# Design review: a minibinder for a Ruficoccus NlpC/P60 protein

The target is an NlpC/P60 domain-containing protein from Ruficoccus, or possibly one domain of it.

Target sequence: MLDTEARRWIGTPFVPFQGVCQGGCDCVHLVHQLATACGFPHELKPPRYTLDATAHREDSQLREYLESIPDCVRLDDGTRLMPGDLVTFIMGRAPHHLGMLVTPPVFIHSIRGLGTTFGQLDDPTYARRRDAVYRLMES

Starting binder sequence: LVEMLRELGKALREMSIEQVERFMEAISNKAAELSKRAVRSGDEEEIEDLQRQIGVLAAMWILAYEILEEKKAQ

All structures and outcomes here are computed predictions rather than measurements, and real binding may differ.

## Step 1: Val39→Met/Ile62→Thr

It seems from the prediction that the Val39→Met/Ile62→Thr variant binds less strongly than its parent, the starting design. The edits lengthen a hydrophobic side chain in the binder's second helix and put a smaller, polar one in its third. Neither design can be placed reliably on the target, so contacts cannot explain the decline. Both edits are dropped.

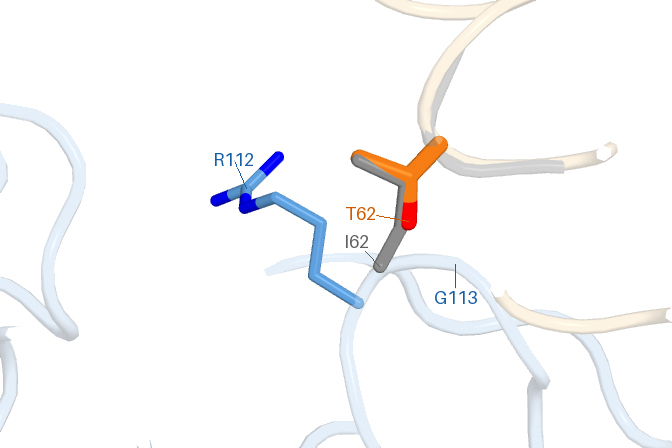
Ile62→Thr near target Arg112 and Gly113, with the parent laid onto the new pose, the old side chain gray, the new one orange and target residues blue. Here and below, any dashes link polar atoms that lie close in one sampled model; the description keeps to bonds found in a majority of the models.

## Step 2: Tyr65→Ser/Glu69→Gln

The predicted affinity conferred by Tyr65→Ser/Glu69→Gln trails that of the parent. The binder gives up an aromatic ring and a negative charge, one turn apart near the end of helix 3. Its position on the target remains uncertain, and the parent stays.

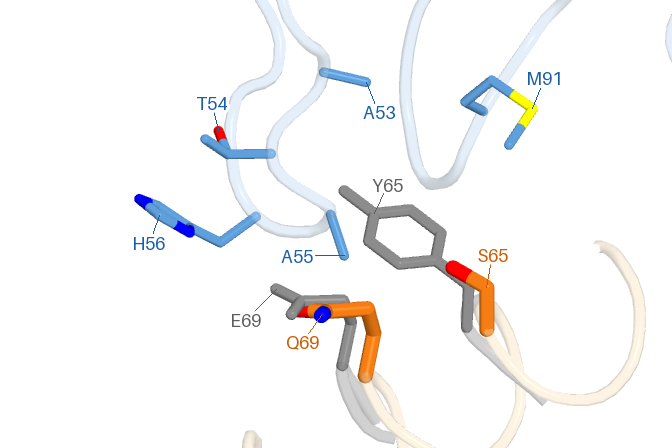
Tyr65→Ser/Glu69→Gln with target Ala53, Thr54, Ala55, His56 and Met91.

## Step 3: Glu44→Asp/Glu66→Ala

With Glu44→Asp/Glu66→Ala, the binder is expected to bind less tightly. One acidic side chain in helix 3 is shortened and another is cut back to a methyl group. Without a dependable binding geometry the cause stays open, and neither edit is kept.

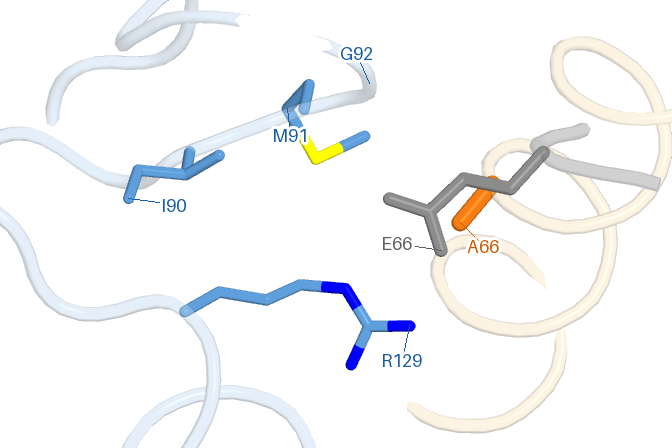
Glu66→Ala with target Ile90, Met91, Gly92 and Arg129.

## Step 4: Glu44→Tyr/Gln51→Ser

With Glu44→Tyr/Gln51→Ser, the modelled binder may well bind the target much as before. Early in helix 3, a ring replaces a charge and a short hydroxyl side chain replaces an amide. No clear docking arrangement emerges, and the parent is unchanged.

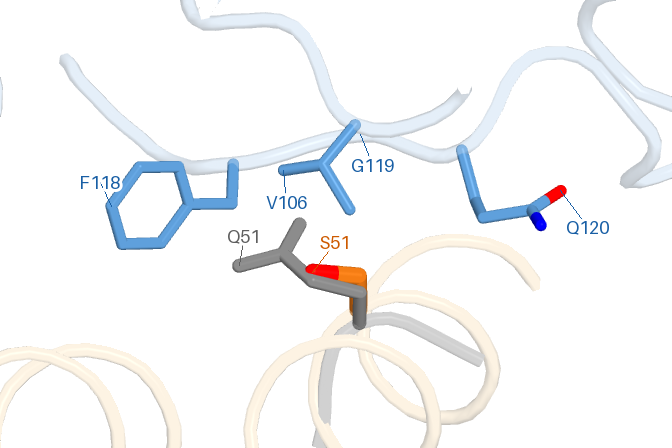
Gln51→Ser near target Val106, Phe118, Gly119 and Gln120, with the parent laid onto the new pose.

## Step 5: Ile62→Lys

If Ile62→Lys is introduced, the predicted verdict for binding is impairment. A branched hydrophobic residue in helix 3 becomes long and positively charged. The position may prefer a nonpolar side chain, which also fits step 1, but there are no trustworthy contacts to confirm it. The binder keeps Ile62.

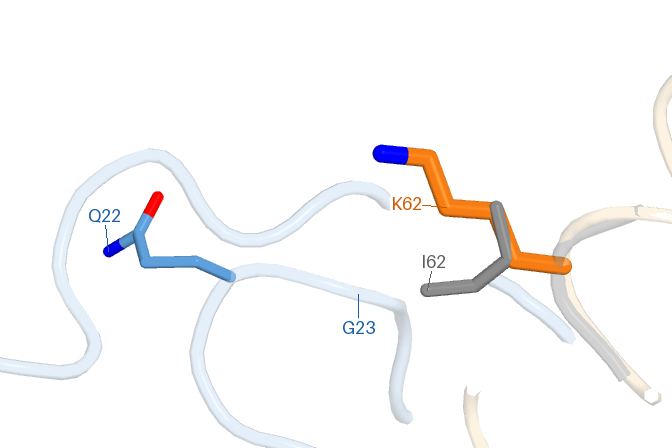
Ile62→Lys near target Gln22 and Gly23, with the parent superimposed on the new pose.

## Step 6: Trp61→Phe

The Trp61→Phe variant seems, in the model, to bind about as strongly as the parent. This helix 3 position stays aromatic but loses some bulk and its hydrogen-bonding ring nitrogen. The binder still has no settled place on the target, and the edit is set aside.

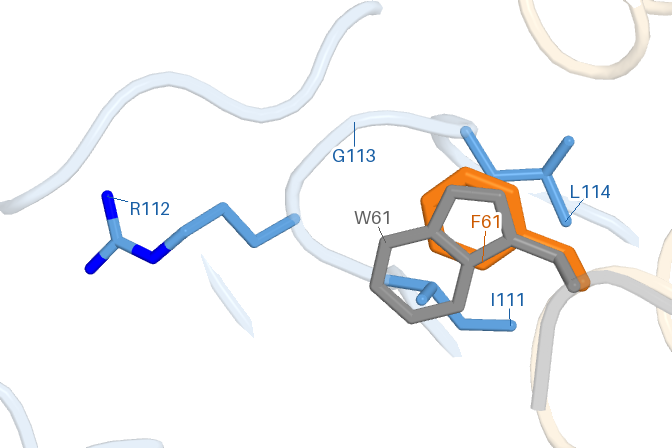
Trp61→Phe with target Ile111, Arg112, Gly113 and Leu114.

## Step 7: Ala58→Ile/Ile62→Tyr

The computed affinity of Ala58→Ile/Ile62→Tyr falls below that of the parent. Both edits add bulk on successive turns of the same face of helix 3. Crowding is possible, though the complex is too uncertain to show it. Neither edit is retained.

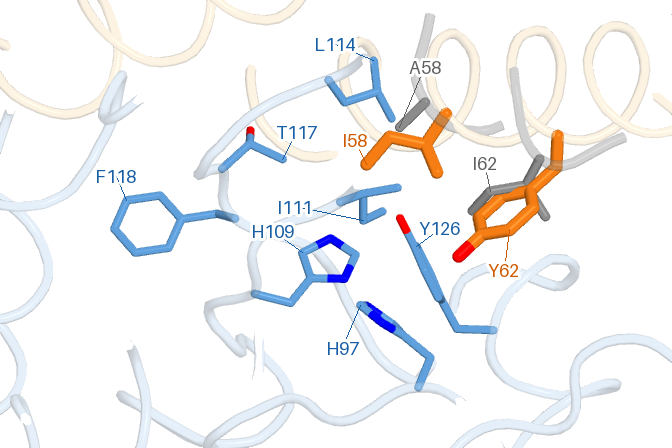
Ala58→Ile/Ile62→Tyr among target residues including Ile111, Leu114, Thr117 and Tyr126.

## Step 8: Ala58→Met

With Ala58→Met, the binder is expected to hold the target less tightly. Again there is no reliable interface to inspect, but this single edit suggests that position 58 of helix 3 has little room for a larger side chain, consistent with step 7. Alanine stays.

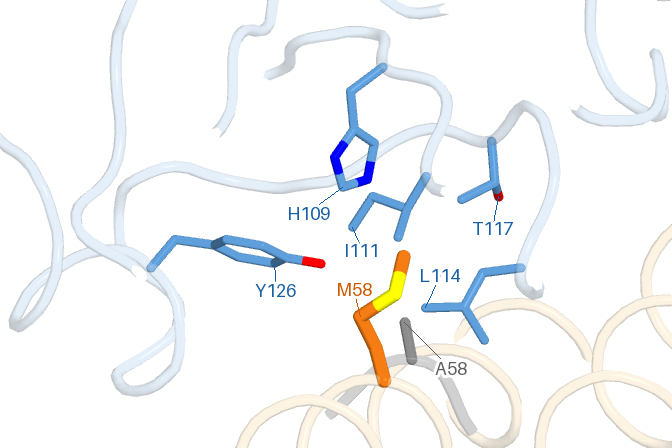
Ala58→Met with target His109, Ile111, Leu114, Thr117 and Tyr126.

## Step 9: Ala59→Gln/Tyr65→Asp

With Ala59→Gln/Tyr65→Asp, the binder may well bind far more avidly, according to the prediction. For the first time it takes a well-defined position, with helix 3 against the target. Binder Gln59 hydrogen-bonds to target Asp123 and Thr125 and rests against both, as well as Tyr126. Binder Asp65 forms a salt bridge with Arg112 in a target loop.

A glutamine amide can both donate and accept hydrogen bonds, which alanine's methyl cannot, and this plausibly suits the polar patch at the start of a target helix. The two contributions cannot be separated here. Both edits enter the new parent.

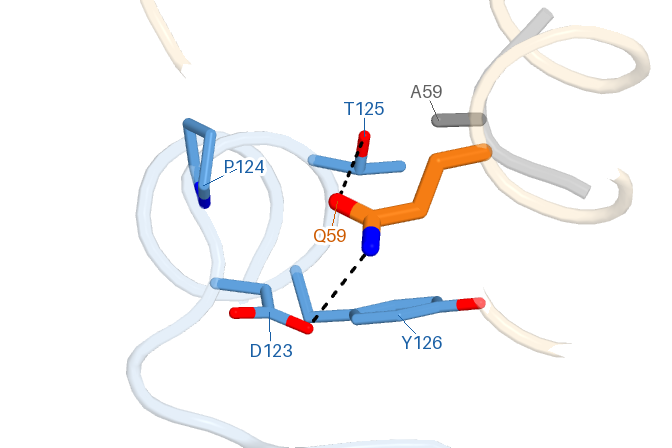
Ala59→Gln with target Asp123, Pro124, Thr125 and Tyr126.

## Step 10: Asp65→Glu/Glu69→Gln

If Asp65→Glu/Glu69→Gln is introduced, the computed verdict is essentially no change. The longer acid at binder position 65 loses the salt bridge to target Arg112, while position 69 makes no lasting contact in either form. Binder Trp61 leaves target Ile111 and gains a hydrogen bond to the Arg112 backbone. The bridge may be worth little, or the new bond may compensate. The parent stays.

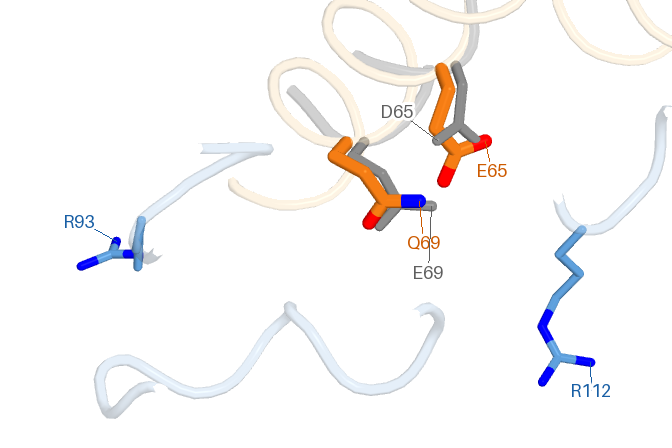
Asp65→Glu/Glu69→Gln with target Arg93 and Arg112.

## Step 11: Lys36→Arg/Trp61→Tyr

As modelled, the Lys36→Arg/Trp61→Tyr variant seems to bind about as strongly as the parent. Binder position 36, in helix 2, has no steady partner before or after. Binder Trp61 lies along target Ile111, Arg112, Gly113 and Leu114, and the smaller tyrosine keeps all but Arg112. The salt bridge from binder Asp65 also disappears. Another aromatic ring apparently covers this stretch adequately, but neither edit is adopted.

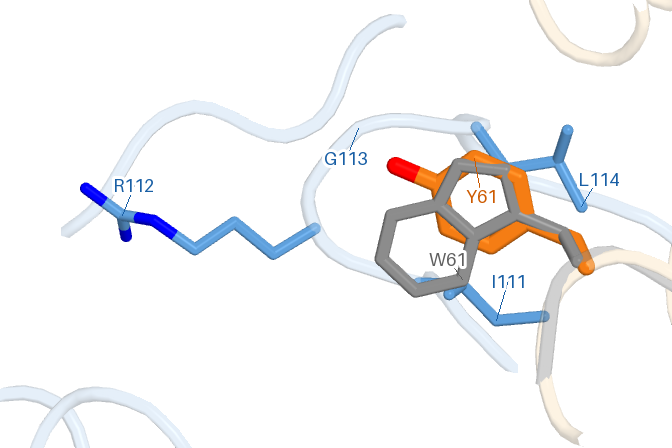
Trp61→Tyr beside the target stretch from Ile111 to Leu114.

## Step 12: Ser28→Ala/Ile54→Met

The predicted affinity conferred by Ser28→Ala/Ile54→Met exceeds that of the parent. In helix 2, binder Ser28 hydrogen-bonds to the backbone of target Gly113, whereas alanine only grazes Gly113 and Leu114. In helix 3, binder Ile54 just brushes target Leu114 and Thr117, whereas the longer, flexible methionine settles against target Ile10.

Elsewhere, binder Trp61 loses its packing with target Ile111 and Arg112, and binder Asp65 loses its salt bridge. The new hydrophobic contact may outweigh these losses, and alanine's preference for helices may also help. Both edits are carried forward.

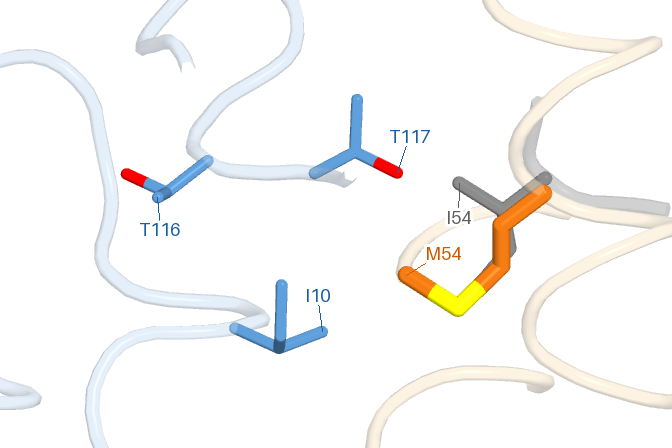
Ile54→Met with target Ile10, Thr116 and Thr117.

## Step 13: Gln51→Val/Trp61→Leu

With Gln51→Val/Trp61→Leu, the binder is expected to bind far less tightly. Binder position 51 touches target Phe118 with either side chain. In this parent, Trp61 hydrogen-bonds to the backbone of target Arg112 and covers Gly113 and Leu114, while leucine retains only the Leu114 contact.

Losing a broad, flat ring over the target loop is a plausible cause. Valine is also a poorer helix former than glutamine and could share the blame. Both edits are rejected.

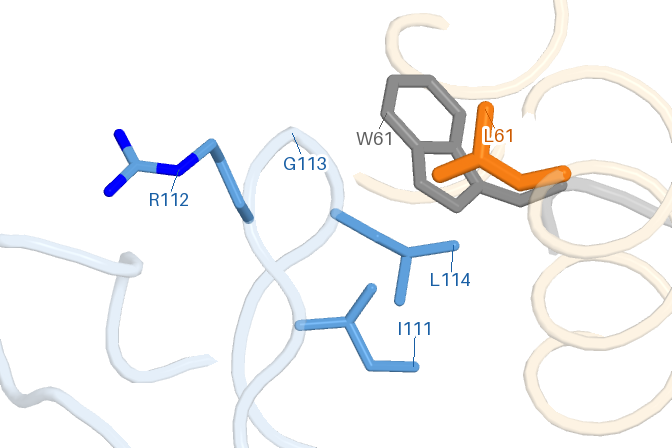
Trp61→Leu with target Ile111, Arg112, Gly113 and Leu114.

## Step 14: Gly55→Met

With Gly55→Met, the modelled binder may well bind the target more avidly. Binder Gly55 scarcely reaches target Thr117 and Phe118, whereas methionine lies against Phe118 and Gly119 on the same strand. The gain belongs to this edit alone. It probably fills an empty space with hydrophobic surface, and replacing glycine may also steady helix 3. Met55 joins the parent.

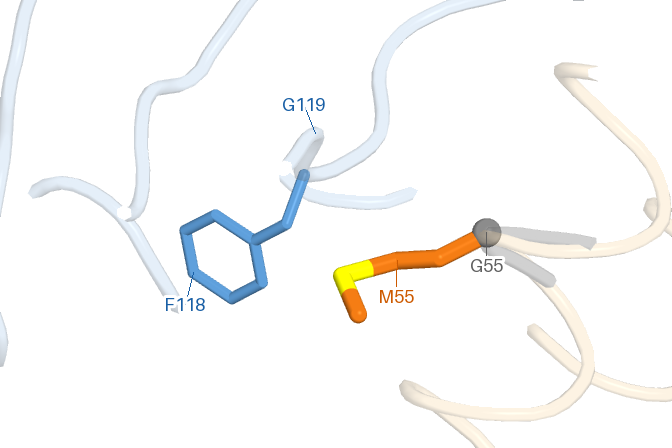
Gly55→Met with target Phe118 and Gly119.

## Step 15: Ile27→Lys/Met54→Gln

If Ile27→Lys/Met54→Gln is introduced, the predicted verdict is severe impairment. Binder Ile27, in helix 2, lightly touches target Leu114, while lysine finds no lasting partner. Binder position 54 trades its packing against target Ile10 for a hydrogen bond to Thr117. Binder Trp61 and Ile62 gain contact with target Ile111, but Trp61 loses its bond to the target backbone.

The new interactions appear to be poor compensation for putting polar groups at two hydrophobic positions, though either edit could dominate. Neither is kept.

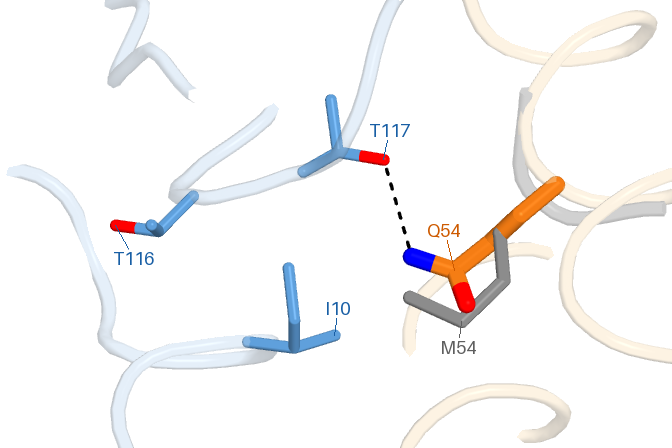
Met54→Gln with target Ile10, Thr116 and Thr117.

## Step 16: Val39→Asn/Gln51→Tyr

It seems from the prediction that the Val39→Asn/Gln51→Tyr variant binds more strongly than the parent. Binder Val39 has no steady contact, whereas asparagine hydrogen-bonds to the backbone of target Ile10. Binder Gln51 meets only target Phe118, whereas tyrosine spans Arg7, Ile10 and Phe118. Binder Ser35 also comes against target Ile10, while binder Trp61 loses its hydrogen bond to the target backbone.

The broad ring plausibly suits this largely hydrophobic patch, and helices 2 and 3 now both engage it. Neither edit is tested alone, and both are carried forward.

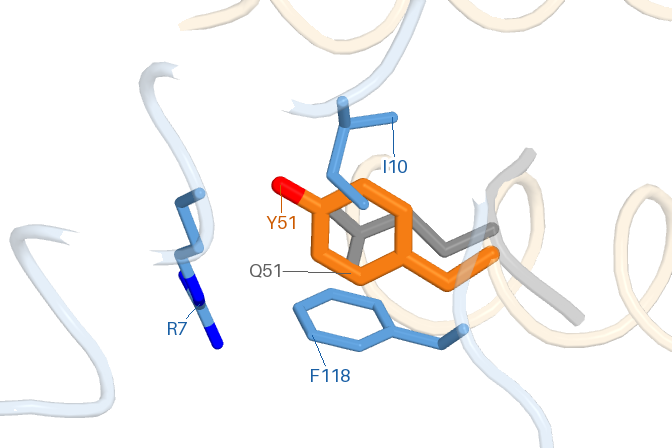
Gln51→Tyr with target Arg7, Ile10 and Phe118.

## Step 17: Ile27→Ser/Ala58→Tyr

The computed affinity conferred by Ile27→Ser/Ala58→Tyr trails that of the parent by a wide margin. In the parent, Ile27 grazes target Leu114, and Ala58 sits just within reach of target Ile111, Leu114, Thr117 and Tyr126. The variant no longer docks in any dependable way.

Tyrosine probably cannot fit this enclosed space, in line with steps 7 and 8, though losing the hydrophobic side chain at position 27 may also matter. Both edits are discarded.

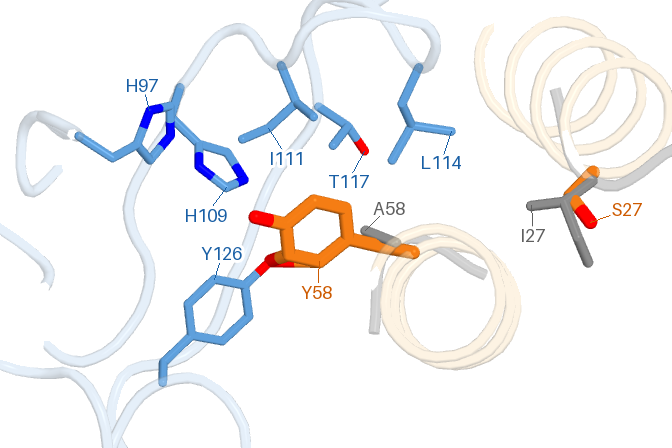
Ile27→Ser/Ala58→Tyr among target residues including Ile111, Leu114, Thr117 and Tyr126.

## Step 18: Asn39→Ser/Glu66→Leu

With Asn39→Ser/Glu66→Leu, the binder is expected to bind about as tightly as the parent. The shorter serine loses the hydrogen bond to the backbone of target Ile10. Binder position 66 exchanges a salt bridge with target Arg129 for packing against Gly92. Either the two polar links contribute little or the new packing offsets their loss. The parent is retained.

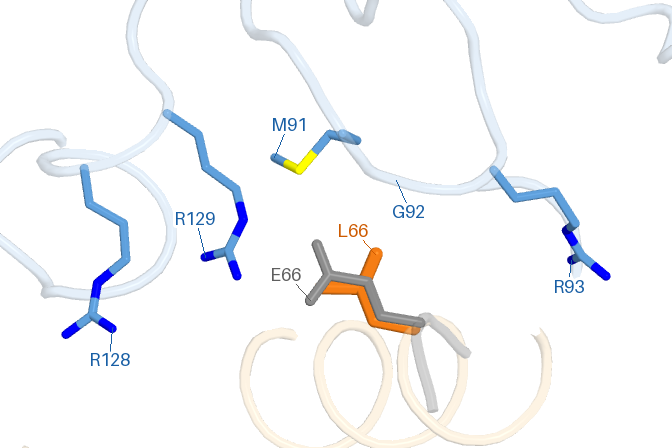
Glu66→Leu with target Met91, Gly92, Arg93, Arg128 and Arg129.

## The best design and what the target wants

The best design comes from step 16. It carries Ser28→Ala/Val39→Asn/Gln51→Tyr/Ile54→Met/Gly55→Met/Ala59→Gln/Tyr65→Asp, has a confidently modelled interface and is predicted to bind far better than the start.

Final binder sequence: LVEMLRELGKALREMSIEQVERFMEAIANKAAELSKRANRSGDEEEIEDLYRQMMVLAQMWILADEILEEKKAQ

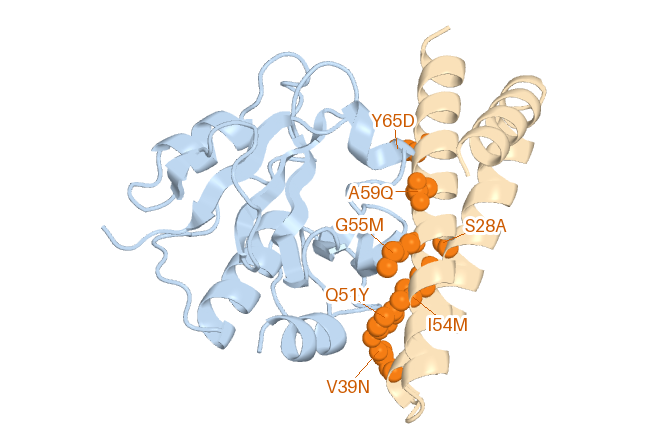
The whole final complex, with the target pale blue, the binder pale orange and side chains that differ from the start as orange spheres.

The predictions favor an interface carried mainly by binder helix 3. Against target Ile10 and Phe118, they favor an aromatic ring at binder position 51 and long hydrophobic side chains at 54 and 55. Against target Asp123 and Thr125, they favor a hydrogen-bonding amide at 59. Of these, only Met55 has its benefit shown in isolation. Further along, an aromatic residue at 61 suits target Gly113 and Leu114, and isoleucine at 62 suits target Ile111, Thr125 and Tyr126.

Around this core, binder Glu44 and Glu48 pair with target Arg7, and binder Glu66 with target Arg129. Binder Ser35 and Asn39 meet target Ile10, and binder Leu1 and Val2 rest on target Pro124. Some peripheral polar links appear replaceable, including those from binder positions 28, 39, 65 and 66.

The predictions disfavor enlarging binder Ala58 or putting lysine at 62. On the less certain evidence of paired edits, they also disfavor polar residues at 27 and 54 and the loss of the ring at 61.